The binder in this tutorial covers a surface of a Mut7-C RNAse domain-containing protein from a Candidatus Rokubacteria bacterium. That surface combines an extended loop near the N-terminus, the helix after it, and a later stretch where a short loop joins two helices. The binder is a 74-residue minibinder that meets it with its second and third helices. All structures and binding effects here are predictions from computer-built interfaces, not measurements.

Target sequence: MRRRAAVPKPPTPRLAPLSERIGVLLRRAQPFAYCDACLADYFVAPLSAAQRAARLVGATDGFSRKLRRCRTCHELTDVTWRVRPVSSFLSWGSRGA

Starting binder: KKKKKIKKQYRRMKRIAKEFDLSPEIKKELLSNFLASLEESGGKKRSDKRMRRNIRNFVQGQRDYQELLAAEAQ

Mutations are always in the binder. Each mutant is made from, and compared with, the current lead, the best design so far.

## Mutant 1

What does E25Y/F34R do to the second helix?

Result: It is expected to hurt badly. Binder Glu25 has no steady target contact, while Phe34 rests against target Val44. The mutant cannot be placed reliably on the target. Putting a charge beside a nonpolar valine is a plausible cause, but either mutation could contribute.

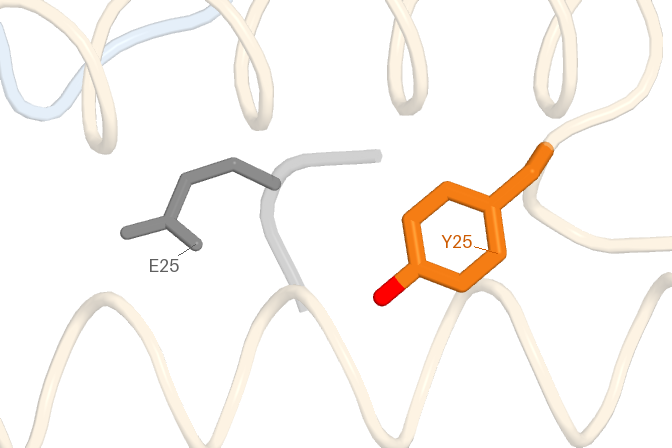
E25Y is overlaid on the earlier pose, old side chain gray and new orange, with no target residue (blue in these close-ups) near enough to draw. Dashes in these pictures mark polar contacts in a single prediction; the text follows the consensus of the predictions, so the two can differ.

## Mutant 2

Does K1Q, at the binder's N-terminus, matter?

Result: The mutant is expected to be a stronger binder and becomes the current lead. Neither lysine nor glutamine steadily touches the target, so the contacts do not explain the gain.

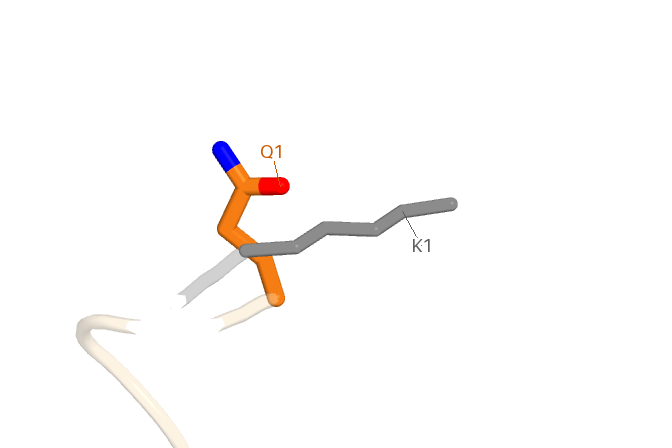
K1Q is shown with no target residue in range.

## Mutant 3

What about reversing a charge in the first helix with K18D?

Result: Predicted binding is essentially unchanged, and the lead keeps Lys18. Both side chains stay clear of the target, which fits the indifference to charge.

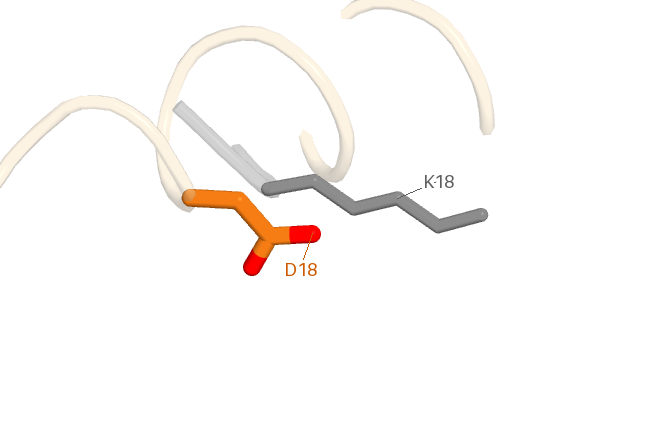
K18D is shown without any nearby target residue.

## Mutant 4

How does F34R/R46L fare?

Result: It is predicted to destabilize the complex greatly. Arg34 only grazes target Val44, where phenylalanine packed. In the lead, binder loop residue Arg46 forms a salt bridge with target Asp41, which leucine cannot do. Binder Asn33 now leans on Val44, but that apparently compensates for little. The two mutations' costs cannot be separated.

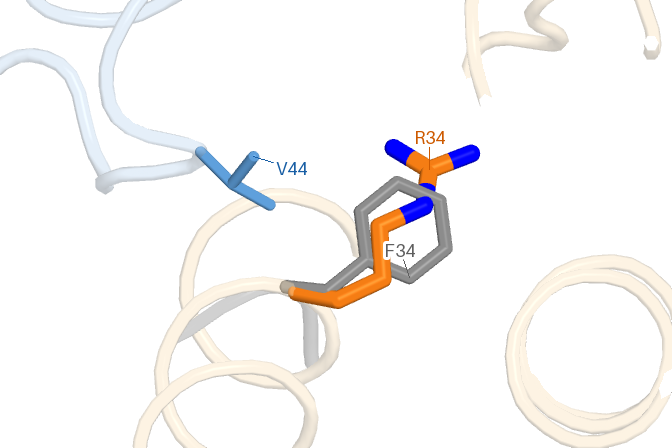
F34R is shown beside target Val44.

## Mutant 5

What follows from E40R, in the second helix?

Result: A far weaker binder is expected. Binder Glu40 lies against target Pro46 and Leu47, and hydrogen bonds to the Leu47 and Ser48 backbone and the Ser48 side chain. A carboxylate suits the exposed backbone NH groups at the start of a helix. Arginine cannot accept those bonds, which may be why no credible pose emerges.

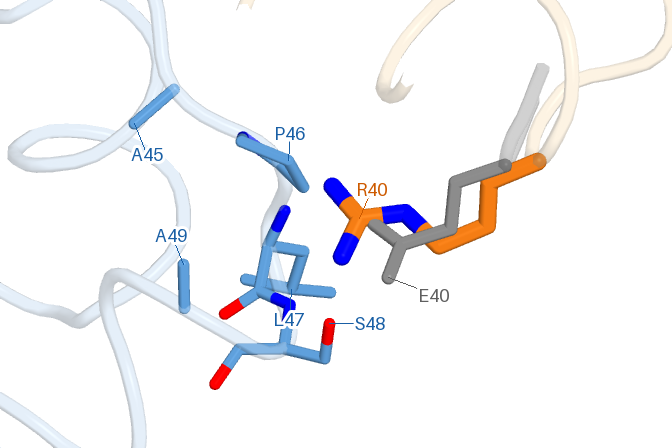
E40R is overlaid on the earlier pose near target Pro46, Leu47 and Ser48.

## Mutant 6

One turn away, how does S37D compare?

Result: This mutation is expected to hurt. Binder Ser37 merely brushes target Ala45 and Pro46, whereas aspartate presses against them. Binder Glu72 gains a salt bridge with target Arg27, but Glu40 loses its packing on target Leu47, and Phe58 on target Phe43. A charge against these nonpolar residues may unsettle the fit.

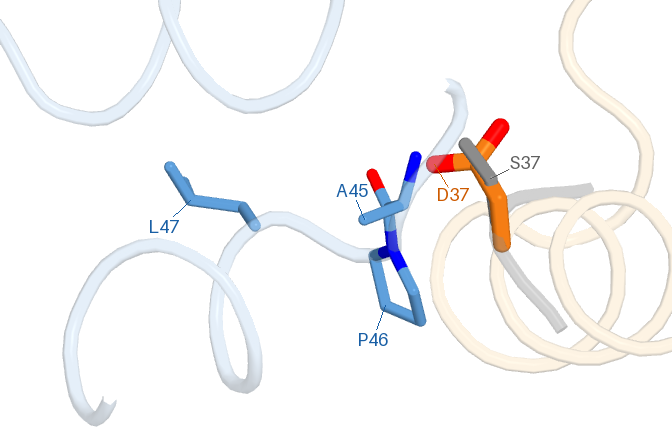
S37D is shown with target Ala45, Pro46 and Leu47.

## Mutant 7

What does F34P do?

Result: The complex is predicted to be strongly destabilized, and no dependable pose is found. Proline removes the aromatic ring that lay on target Val44 and may also distort the binder's second helix.

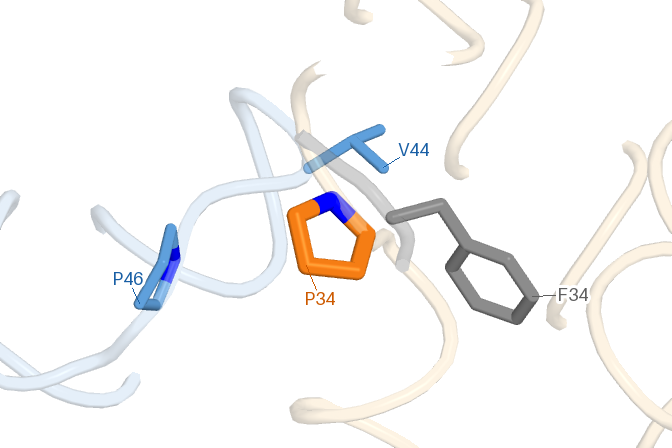
F34P is overlaid on the earlier pose beside target Val44 and Pro46.

## Mutant 8

How does R50N affect the third helix's contacts?

Result: The mutant is expected to bind more weakly. Binder Arg50 pairs with target Asp41, while the shorter, neutral asparagine makes no lasting contact. The bridge from binder Glu72 to target Arg27 reappears, but seemingly does not make up the loss.

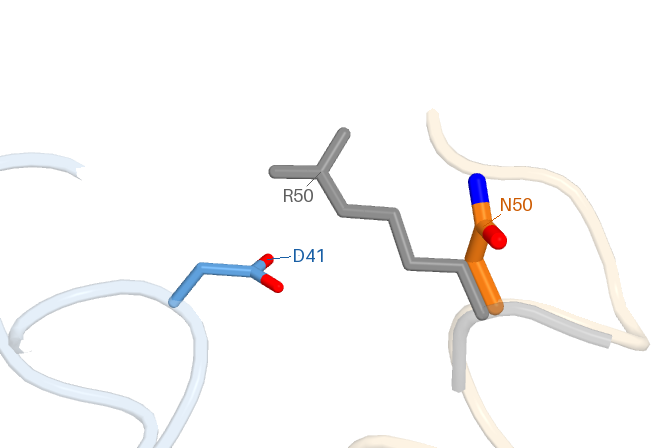
R50N is shown near target Asp41.

## Mutant 9

What happens with R46A/L68R?

Result: The pair is expected to hurt severely, and the binder's position becomes uncertain. Alanine gives up the salt bridge with target Asp41. Binder Leu68, in the third helix, lightly touches target Val24 and Arg27, so arginine there could bring like charges together. Either change may be responsible.

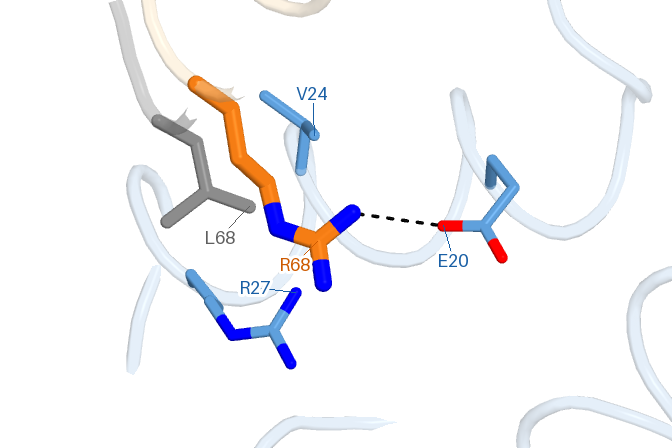
L68R is shown with target Glu20, Val24 and Arg27.

## Mutant 10

What do two alanines, E29A/G61A, bring?

Result: They are predicted to stabilize the complex greatly, and this mutant becomes the current lead. In the second helix, Ala29 keeps the contact Glu29 had with target Leu15, without a charge beside the leucine. In the third, Gly61 only skims target Arg21 and Phe43, whereas alanine's methyl group settles on Phe43. Alanine also favors helices more than glycine does. Binder Glu72 bridges to target Arg27 as well. Neither mutation is tested alone, so the credit belongs to the pair.

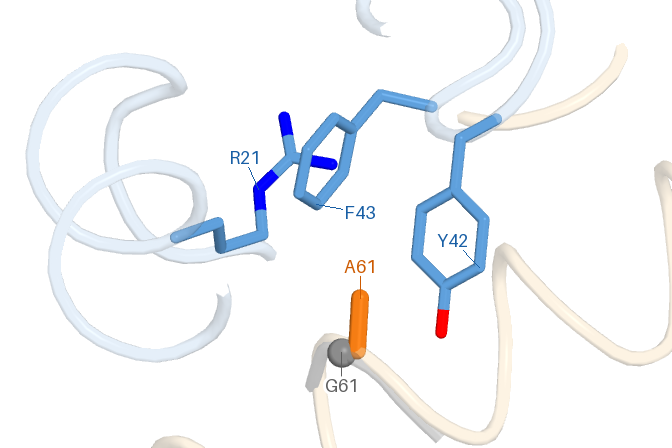
G61A is shown with target Arg21, Tyr42 and Phe43.

## Mutant 11

What comes of shortening a side chain with L68A?

Result: A stronger binder is expected, and it takes over as the current lead. Binder Leu68 by now packs against target Val24 and Arg27. Alanine keeps only Val24, and the bridge from binder Glu72 to Arg27 disappears. A small side chain may let the helix sit more comfortably, though the contacts alone do not explain the gain.

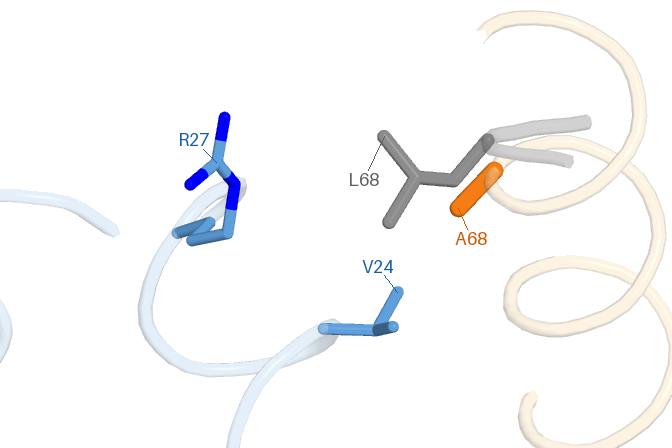
L68A is shown beside target Val24 and Arg27.

## Mutant 12

Where does E25Q/E40F leave the design?

Result: It is expected to be a much weaker binder, with no trustworthy pose. In this lead, binder Glu25 lies against target Arg14, and glutamine removes its complementary charge. Phe40 cannot reproduce glutamate's hydrogen bonds to target Leu47 and Ser48. Either loss could matter.

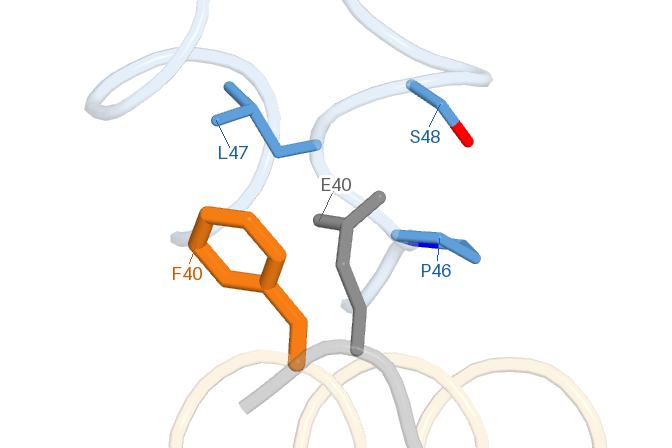
E40F is shown with target Pro46, Leu47 and Ser48.

## Mutant 13

And E40Y on its own?

Result: This too is expected to hurt badly, leaving no convincing placement. Tyrosine has a hydroxyl, but its bulky, neutral ring is a poor substitute for a carboxylate at target Leu47 and Ser48. Together with E40R, this suggests that the site needs glutamate's hydrogen bonding.

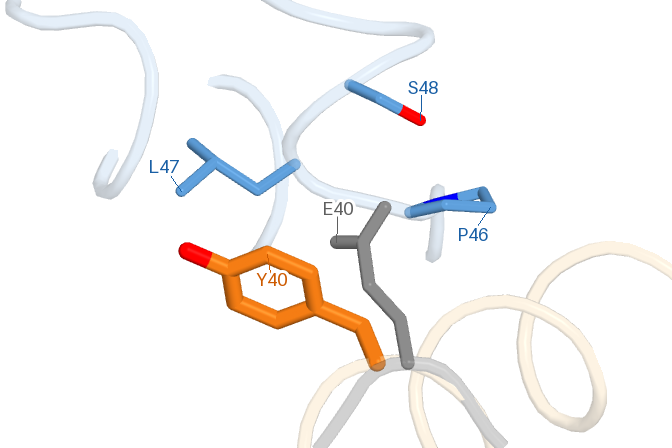
E40Y is overlaid on the earlier pose near target Pro46, Leu47 and Ser48.

## Mutant 14

What is the effect of removing a hydroxyl with Y65F?

Result: It is expected neither to help nor to hurt, and Tyr65 stays. Both rings, on the binder's third helix, cover target Ala16, Glu20 and Val24, and phenylalanine also reaches Arg21. The ring seems to do the work.

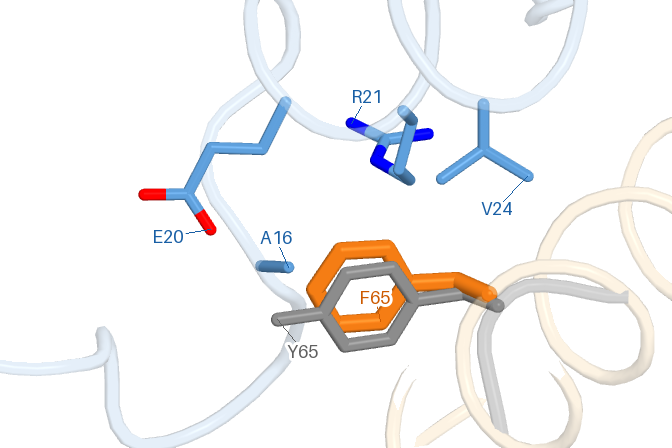
Y65F is shown with target Ala16, Glu20, Arg21 and Val24, the old binder overlaid on the new pose.

## Mutant 15

How does the second helix respond to N33K?

Result: The mutation is predicted to destabilize the complex sharply. Binder Asn33 sits in light contact with target Leu15, Phe43, Val44, Ala45 and Pro46. With lysine, no reliable pose is obtained, probably because a long, charged side chain fits poorly in this enclosed, nonpolar spot.

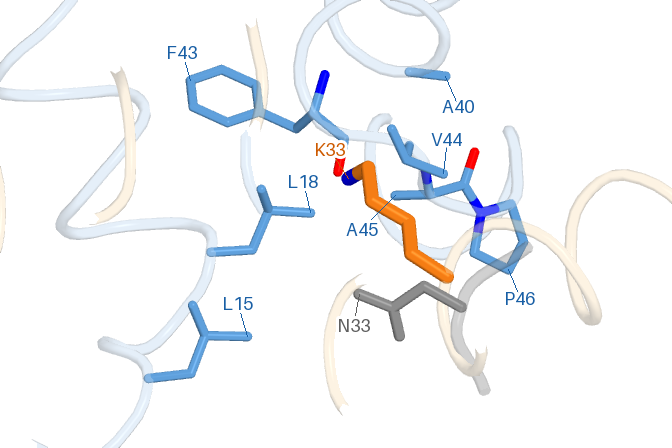
N33K is overlaid on the earlier pose among target Leu15 and Phe43 through Pro46.

## Mutant 16

What should we make of A29D/R46L?

Result: A far weaker binder is expected. Asp29 still touches target Leu15 but returns a charge to it, and Leu46 loses the bridge to target Asp41. Binder Asn54 also loses its hydrogen bond to the Asp41 backbone, and Phe58 its packing on target Phe43. Every mutant replacing Arg46 fares poorly, but always with a second mutation present.

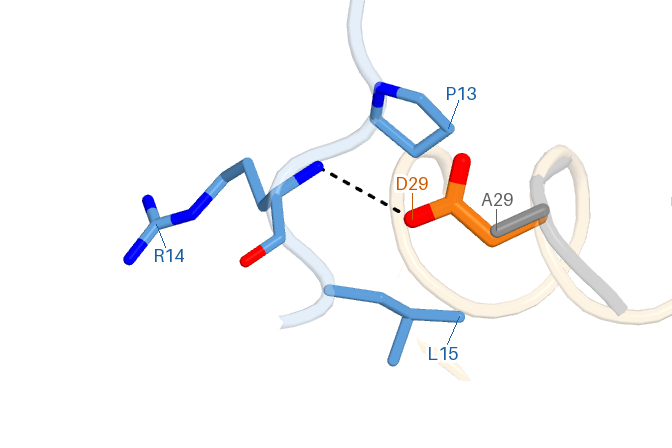
A29D is shown with target Pro13, Arg14 and Leu15, the old binder overlaid on the new pose.

## Mutant 17

What about exchanging one nonpolar side chain for another with F34L?

Result: It is expected to hurt greatly. Leucine still packs on target Val44, and binder Asn33 gains a hydrogen bond to that residue's backbone, but binder Arg46 loses its bridge to target Asp41. The larger phenylalanine ring may help hold the neighboring binder structure in position.

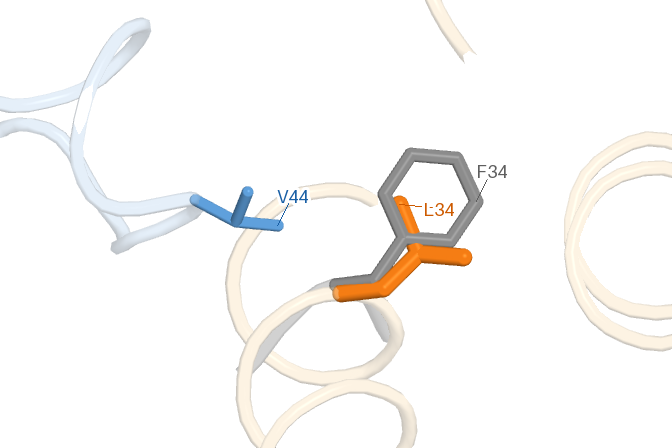
F34L is shown beside target Val44.

## What this target wants

The best design carries K1Q/E29A/G61A/L68A. Its modelled interface is confident, and it is expected to be a much stronger binder than the starting design.

Final binder: QKKKKIKKQYRRMKRIAKEFDLSPEIKKALLSNFLASLEESGGKKRSDKRMRRNIRNFVQAQRDYQEALAAEAQ

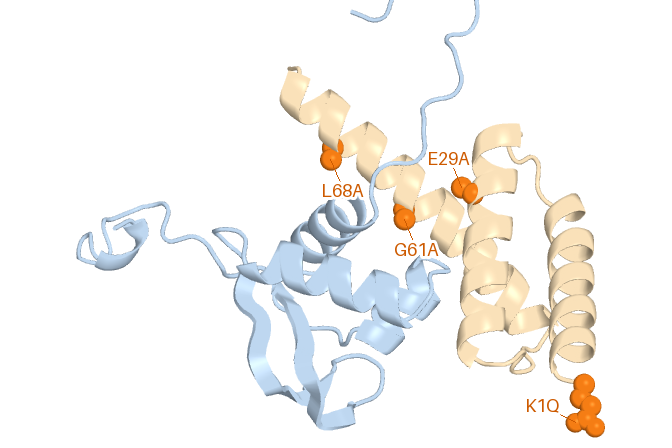
The final complex shows the target in pale blue, the binder in pale orange and the changed side chains as orange spheres.

The predictions favor a nonpolar center, with binder Leu30, Phe34 and Phe58 on target Val44, and Phe58 also on Leu15 and Phe43. Position 34 prefers phenylalanine even to leucine. Small side chains suit the positions tested together at 29 and 61, facing target Leu15 and Phe43, and position 68, facing Val24. Either tyrosine or phenylalanine serves at 65.

Around that center, they favor Glu40 hydrogen bonding to target Leu47 and Ser48, and positive charge around target Asp41. Binder Arg46, Arg50 and Arg53 supply that charge, though only Arg50 is tested alone. Binder Asp64 and Glu67 pair with target Arg28 in the model but are untested.

The changes to avoid, by these predictions, are arginine or aromatic rings at 40, proline at 34, lysine at 33, aspartate at 37, and loss of the salt bridges to target Asp41.